# Side-chain swaps in a minibinder against HxsD

The target was the His-Xaa-Ser system protein HxsD from Gammaproteobacteria.

Target sequence: MTWPVTLQLDERAYSLSVAQRTAYSVADDFAVEVQSQEHRITLVVMPNSASVTAESLPSDHVRALILQQLNDFALRERVQQETAGIRETLILTAFAGCSR

Starting binder sequence: NKLLIKLLNEIIEDLEKERKNESSKKVKIVIKRLISVLKVVVESVKKSKIKYSERYSKYFIENIASTPSEIIDFAKKLN

Here is the predicted structure of the unmutated complex.
Amino acid sequence: MTWPVTLQLDERAYSLSVAQRTAYSVADDFAVEVQSQEHRITLVVMPNSASVTAESLPSDHVRALILQQLNDFALRERVQQETAGIRETLILTAFAGCSR
Amino acid sequence: NKLLIKLLNEIIEDLEKERKNESSKKVKIVIKRLISVLKVVVESVKKSKIKYSERYSKYFIENIASTPSEIIDFAKKLN
């Protein structure tokens, strides 16, 4: 088993916010350092010393767990962006002409 | 895109029922406007070339489903 486990991310696919939320979401098992340089995001993953099972996991399993979280948070971020305008339109249209 | 369209249409159907049962003229107008916006969203989804997964569709609905009820409740309290 070789640590650290690293993931190189294209920031066009995963925002810094998504990477940071992913790091937070797995903190019980992994200490994740998020590095951002020149349009690239690198996740440096180490086992959390408090976790009894994290250090024994294969590198491919760790990458899959992290990628699963990255993809879920990226999806949630995209949906939030696409629905924010809809929510605003619902509010503005419902009360059109009610101000003043 | 069938799932997202189905879920959006369910919200619209619920609002149509609420509009029919609503006695306030002002609140009926608010509900009508909400329905109109949601119908535009449905048409946009139908014309979209993006494939919307089941998980995307559920998050989409999760983000907007309570907004019509919140607006209607606010409109009722203004009367």
């Amino acid at each position: 088993m070789t640590w650290p486990v690293t993931l190189q991310l294209d920031e066009r696919a995963y925002s810094l916010s998504v990477a940071q939320r992913t790091a937070y979401s797995v903190a019980d098992d992994f200490a994740v350092e998020v590095q951002s340089q020149e349009h690239r995001i690198t996740l440096v993953v180490m086992p959390n010393s408090a976790s009894v099972t994290a250090e024994s996991l294969p590198s491919d399993h760790v990458r899959a767990l992290i990628l699963q979280q990255l993809n879920d948070f990226a999806l949630r971020e995209r949906v939030q962006q696409e629905t924010a305008g809809i929510r605003e339109t619902l509010i503005l249209t419902a009360f059109a002409g009610c101000s003043r | 895109n069938k799932l997202l369209i189905k879920l959006l249409n369910e919200i619209i159907e619920d609002l149509e029922k609420e509009r029919k049962n609503e006695s306030s003229k002002k609140v009926k107008i608010v509900i009508k406007r909400l329905i109109s916006v949601l119908k535009v969203v449905v048409e946009s989804v139908k014309k979209s070339k993006i494939k919307y997964s089941e998980r995307y569709s559920k998050y989409f609905i999760e983000n907007i489903a309570s907004t019509p009820s919140e607006i209607i409740d606010f409109a009722k309290k203004l009367n």

All structures and binding changes reported here were computational predictions, not experimental observations.

## Step 1: I64A + A75S

These binder swaps were predicted to destabilize the complex greatly, and no reliable pose emerged. In helix 3, I64 had packed against target T83 and A75 against target F95. Shrinking one and making the other polar may have weakened both contacts. The starting design remained the current lead.

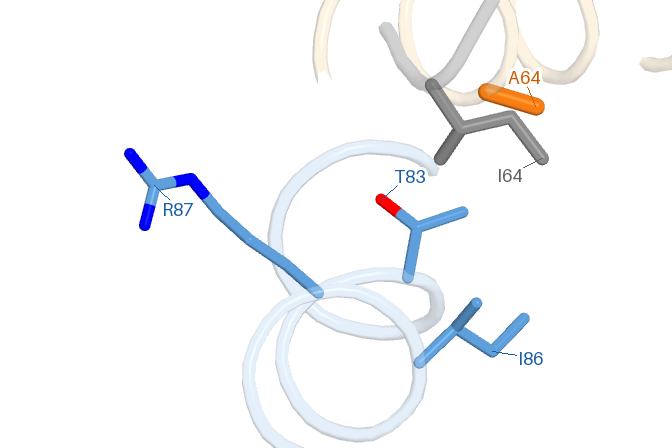
I64A near target T83, I86 and R87, with the old side chain gray, the new one orange and target residues blue. Dashes in these pictures mark polar contacts in a single prediction; some don't hold up in repeat predictions, and the text doesn't count them.

## Step 2: V37T + R55V + N63D + I71K

Predicted affinity fell steeply, leaving the binding mode uncertain. Binder V37 and I71 had both touched target L90, where polar replacements probably fitted poorly. The binder also gave up R55's salt bridge to target D72 and altered N63, its hydrogen-bond partner for target T83.

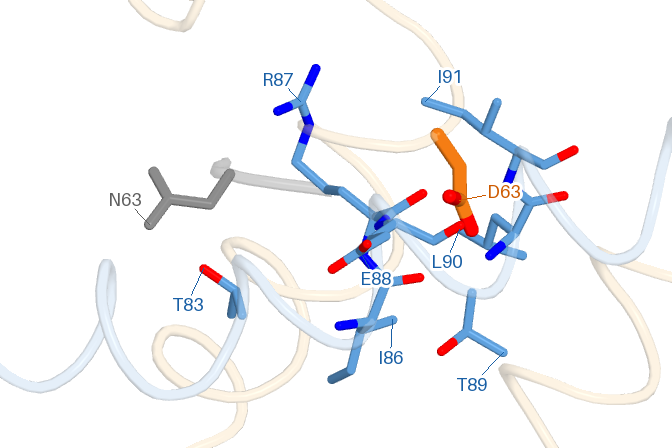
N63D overlaid on the earlier pose, near target T83, I86 and R87.

## Step 3: K26F + I29L + L34A + P68V

This set was predicted to stabilize the complex and became the current lead. In helix 2, binder K26 had made no lasting contact, whereas F26 packed against target F95 and C98, and binder V30 also reached F95. A34 lost leucine's contact with target A94 and, like V68, only grazed target L90. L29 stayed off the interface. Added hydrophobic cover around F95 was a plausible cause, though no swap was tested alone.

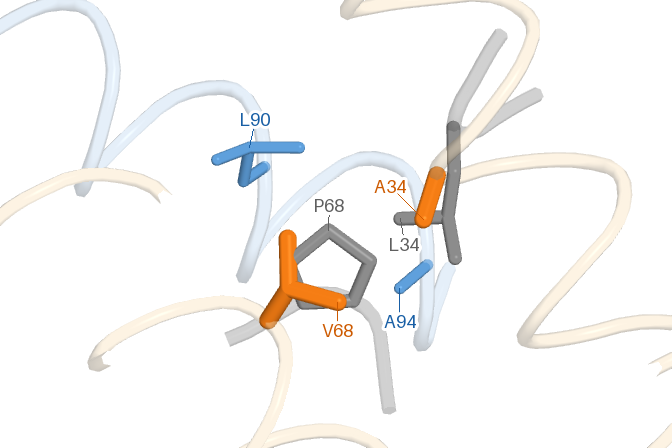
L34A + P68V beside target L90 and A94.

## Step 4: Y59D + F74G

A large decrease in predicted affinity followed. Binder Y59, in helix 3, had hydrogen-bonded to target D72 and R76 and packed against both, along with L75 and V79. Aspartate reached only V79, probably being too short to span this patch. Glycine at binder position 74 scarcely met target F95.

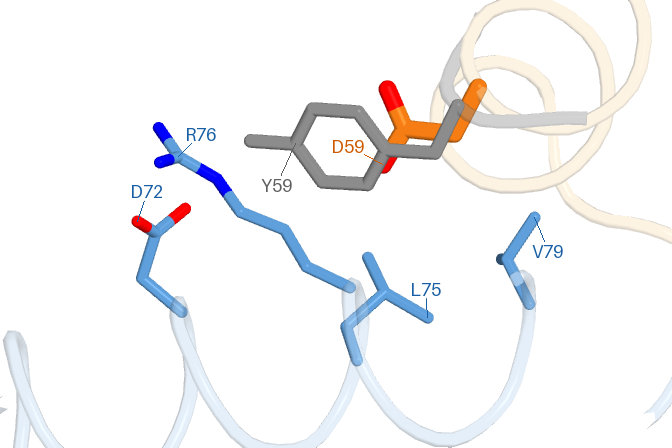
Y59D with target D72, L75, R76 and V79.

## Step 5: R19K + A34L + S36K + T67S

Predicted affinity was essentially unchanged, so the current lead stayed. Restored binder L34 packed against target L90 and A94. S67 lost threonine's contact with target L90 but kept the hydrogen bond to target R87, suggesting that a hydroxyl sufficed. Binder positions 19 and 36 made no persistent contact.

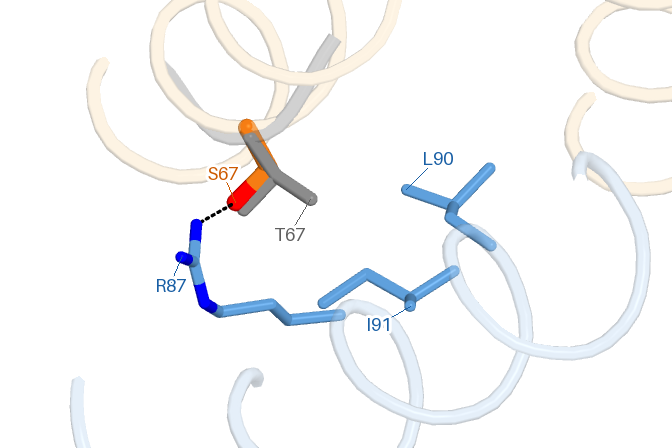
T67S near target R87, L90 and I91.

## Step 6: V40A + I50T

The pair left predicted stability about level and was not retained. Neither binder position 40, in helix 2, nor 50, in a loop, engaged the target before or after.

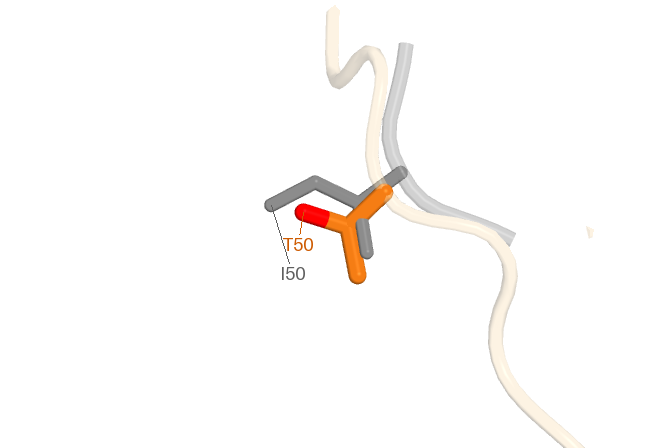
I50T, with no target residue close enough to show.

## Step 7: V30M + Y59L

These swaps were predicted to destabilize the complex. Binder L59 still packed against target L75, R76 and V79, but could not supply tyrosine's hydrogen bonds. M30 touched target A94 as well as F95, while binder A75 and L78 lost F95. Either the missing polar contacts or this repacking could have been responsible.

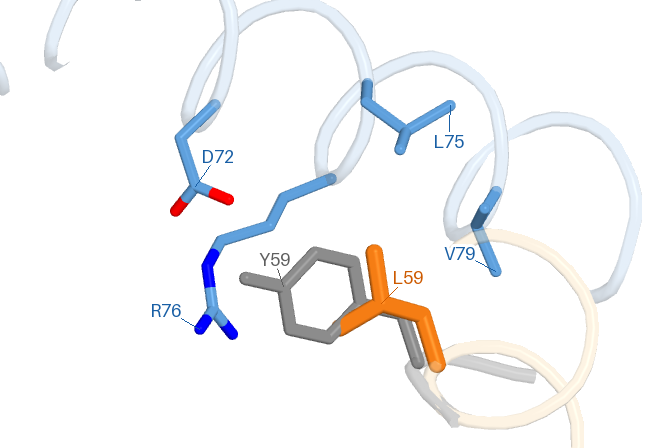
Y59L with target D72, L75, R76 and V79.

## Step 8: V30L + L38E + Y56D + F74M

Predicted affinity dropped sharply, with no dependable pose. L38E put a charge where the binder had packed against target L90. Y56D replaced a ring that lay on target L75 and V79 and hydrogen-bonded to E82, risking repulsion from that glutamate. The other swaps reshaped the binder's contacts with target F95.

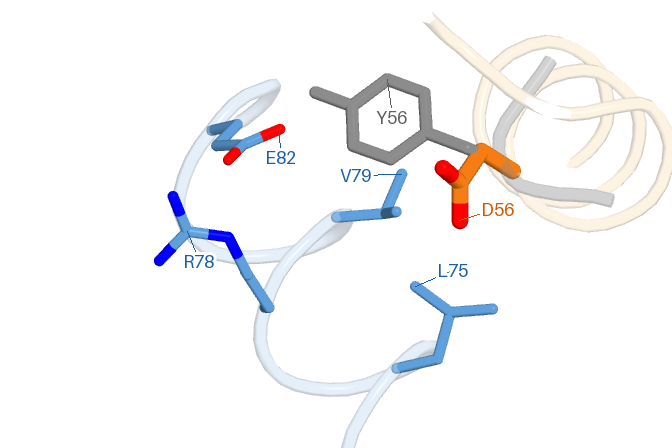
Y56D near target L75, R78, V79 and E82.

## Step 9: R33E + L38A + Y56F + Y59S

The complex was predicted to be far less stable, and its geometry was unresolved. Binder R33 had hydrogen-bonded to the backbone of target A94 and A96, a role probably ill suited to glutamate. The binder also lost Y56's hydroxyl, Y59's ring and much of the side chain that L38 had placed against target L90.

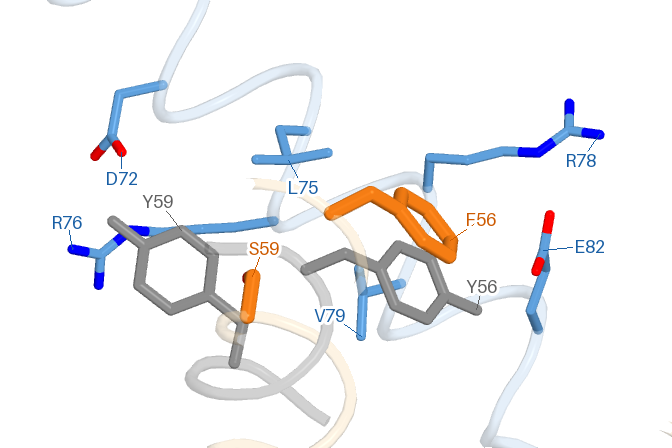
Y56F + Y59S near target D72, L75, R76, V79 and E82.

## Step 10: V37M + L38V + I64F + E70A

This combination greatly decreased predicted affinity and yielded no trustworthy pose. Binder V37, L38 and I64 had fitted against target I86, T89, L90 and T93. Their replacements were still hydrophobic, so shape may have mattered. However, E70A also removed a salt bridge to target R87.

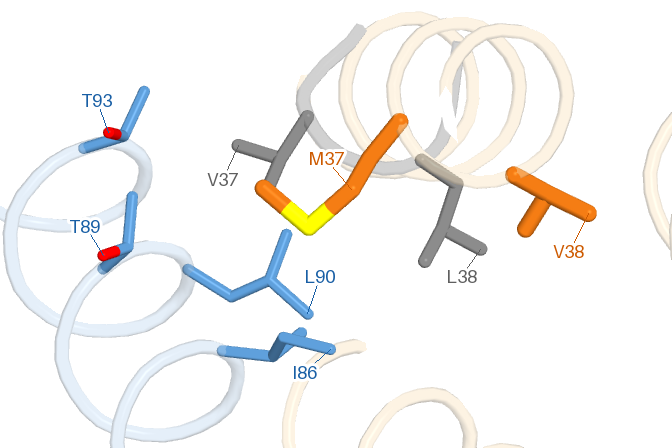
V37M + L38V near target I86, T89, L90 and T93.

## Step 11: N1D + V45L + Y59K + T67N

Strong destabilization was predicted. Binder K59 retained only the packing against target L75 and brought a positive charge near target R76, probably an unfavorable pairing. N67 kept the hydrogen bond to target R87 but lost L90, as did binder L38. Binder positions 1 and 45 remained outside the interface.

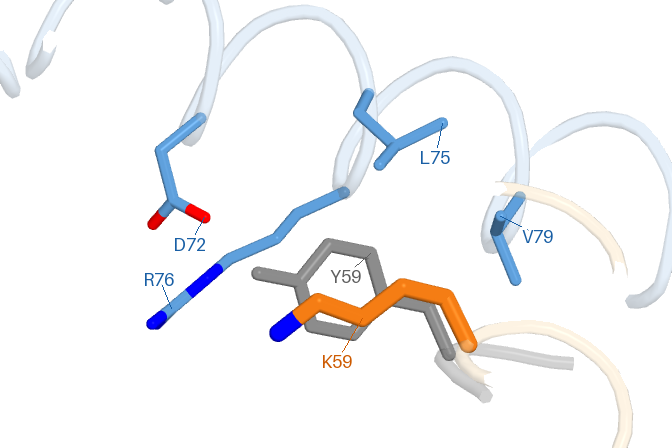
Y59K with target D72, L75, R76 and V79.

## Step 12: V37S + F60H

Predicted affinity decreased. Binder V37 had packed against target T89, L90 and T93, whereas serine merely brushed the last two. H60 kept phenylalanine's contact with target T83 but lost I86. Both swaps made the binder more polar opposite the target helix, probably reducing hydrophobic burial.

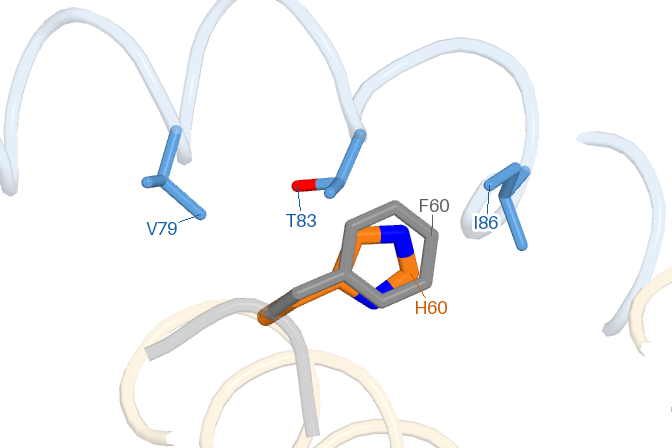
F60H beside target V79, T83 and I86.

## Step 13: R55F + Y59E

Together these were predicted to destabilize the complex severely. Binder F55 packed against target L75 in place of the salt bridge to D72. E59 touched only target V79 and formed no salt bridge with R76, so an opposite charge apparently could not replace tyrosine's ring and hydroxyl.

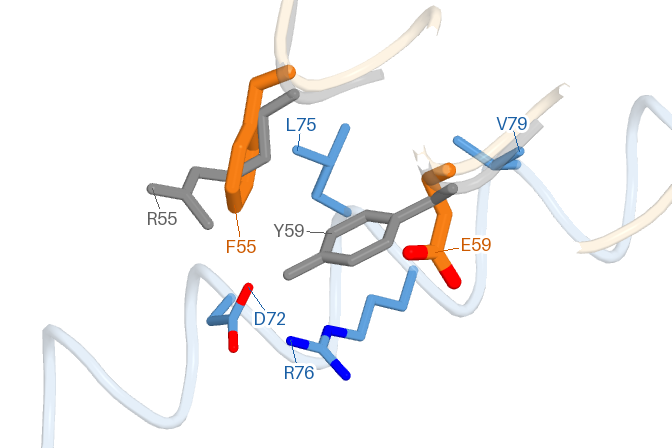
R55F + Y59E with target D72, L75, R76 and V79.

## Step 14: A34L + R55E

Little change in affinity was predicted, and the current lead stood. Binder E55 lost the salt bridge to target D72 and only skimmed L75, while L34 regained target L90 and A94. Either the bridge was dispensable or the added packing offset its loss.

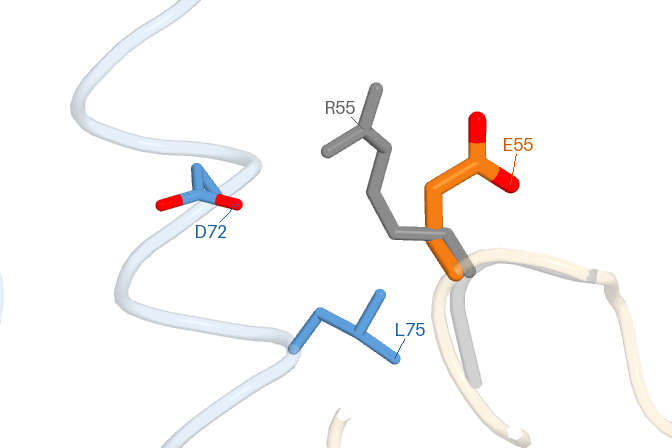
R55E near target D72 and L75.

## Step 15: Y59W + F60H

Predicted affinity decreased markedly, and the binder could not be placed reliably. Its tryptophan was bulkier than Y59 and lacked the hydroxyl suited to target D72 and R76. F60H had also appeared in the milder loss of step 12, hinting that aromatic character alone was insufficient at position 59.

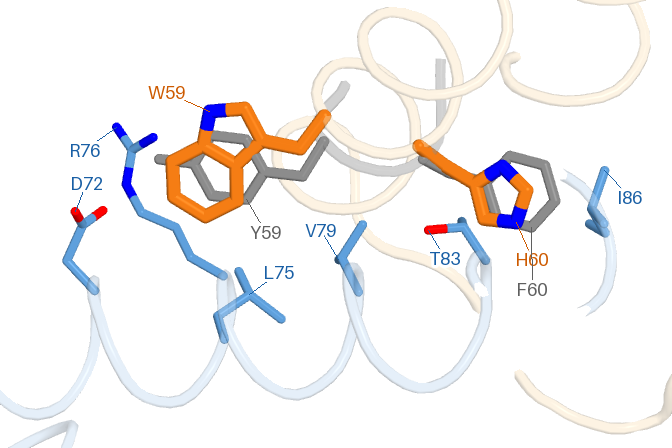
Y59W + F60H near target D72, R76, V79, T83 and I86.

## Step 16: R55K + S57Q

Predicted affinity increased, and this design became the current lead. Binder K55 preserved the salt bridge to target D72 and added packing against L75, while position 57 stayed clear of the target. Lysine may have fitted better, although glutamine's greater helix propensity could also have helped.

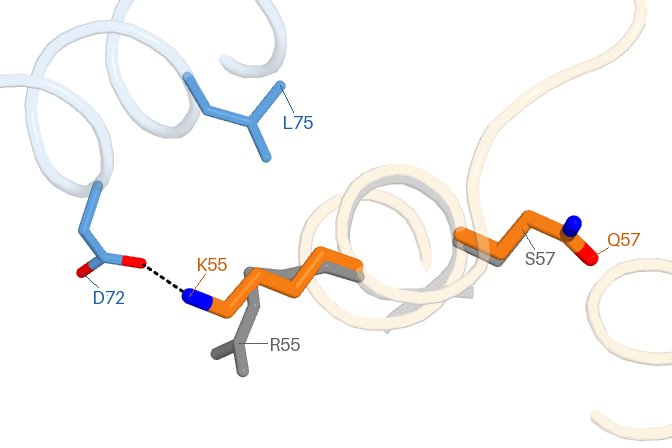
R55K + S57Q with target D72 and L75.

## Step 17: F74L + A75Y

The pair was predicted to destabilize the complex substantially. Binder Y75 reached target A94, F95 and C98, but binder F26, V30 and L74 all lost F95, and R33 lost its hydrogen bond to target A94. Tyrosine probably crowded a site that had accommodated alanine.

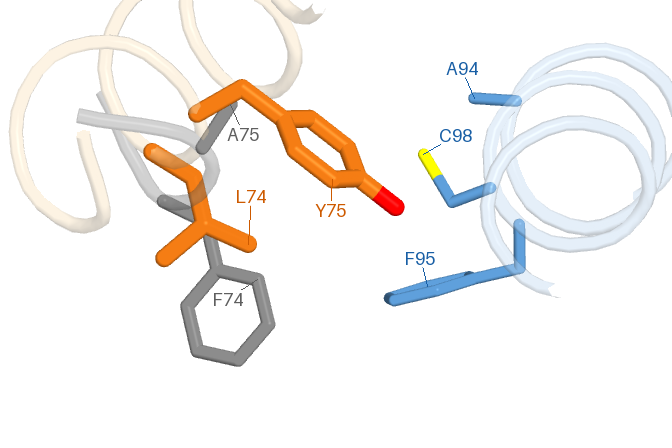
F74L + A75Y beside target A94, F95 and C98.

## Step 18: F60I + I64V

Predicted affinity was much lower. Binder I60 packed against target V79 and T83 but no longer I86, which the shortened V64 hardly reached. Binder Y56 also lost its packing against target E82. Leaving I86 poorly covered offered a likely explanation.

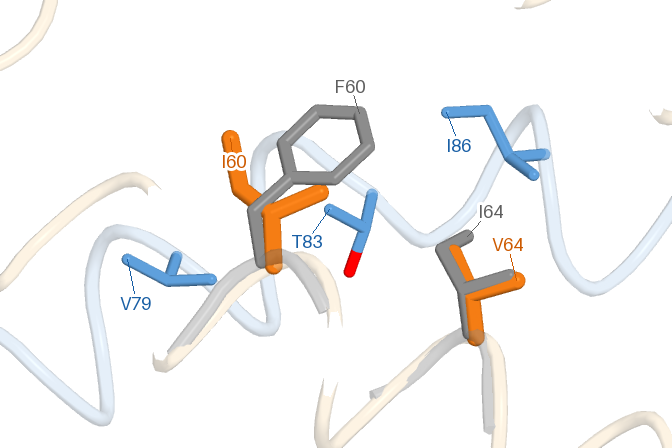
F60I + I64V beside target V79, T83 and I86.

## Step 19: R33N + K58L + I61A + F74T

Predicted stability held roughly steady, and the swaps were not kept. Binder N33 still hydrogen-bonded to the target backbone, now at T93 and A94 instead of A94 and A96. T74 still packed against target F95, suggesting that a ring was unnecessary there. Binder positions 58 and 61 made no sustained contact.

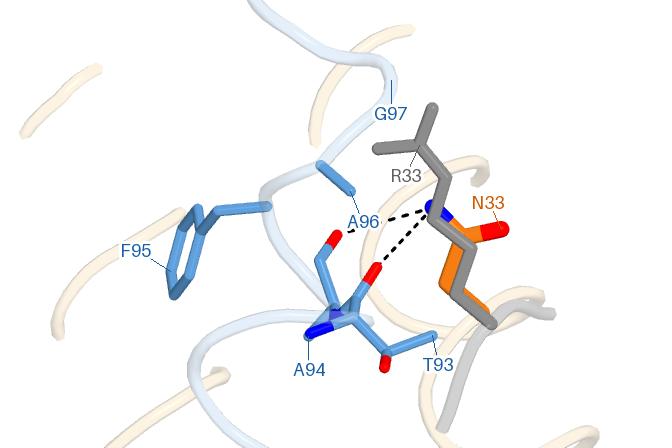
R33N near target T93, A94, F95 and A96.

## The final design and the target's preferences

The best design came from step 16 and carried K26F + I29L + L34A + P68V + R55K + S57Q. It had higher predicted affinity than the start and a confidently modelled interface.

Final binder sequence: NKLLIKLLNEIIEDLEKERKNESSKFVKLVIKRAISVLKVVVESVKKSKIKYSEKYQKYFIENIASTVSEIIDFAKKLN

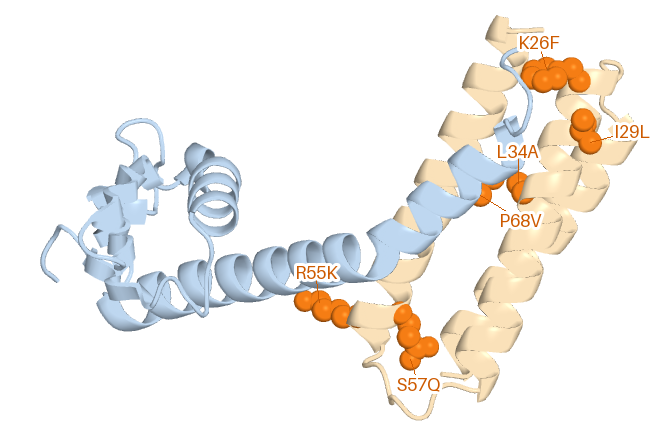
The final complex, with the target pale blue, the binder pale orange and side chains differing from the start as orange spheres.

Although swaps were always tested in groups, the predictions most consistently favored tyrosine at binder position 59, combining packing with hydrogen bonds to target D72 and R76. Every design replacing it lost predicted affinity. Nearby, they favored keeping binder Y56 against target E82 and lysine at 55, though its salt bridge was not clearly essential.

Along target T83 to T93, the predictions favored the binder's hydrophobic V37, L38, F60, I64 and I71; designs with polar or reshaped replacements fared worse. Around target F95, they favored binder F26 and V30 with a small alanine at 75, and disfavored crowding by a bulky ring at that position.

Other binder positions appeared more permissive. Position 33 accepted arginine or asparagine for backbone hydrogen bonds, 67 threonine or serine opposite target R87, 34 alanine or leucine, and 74 phenylalanine or threonine.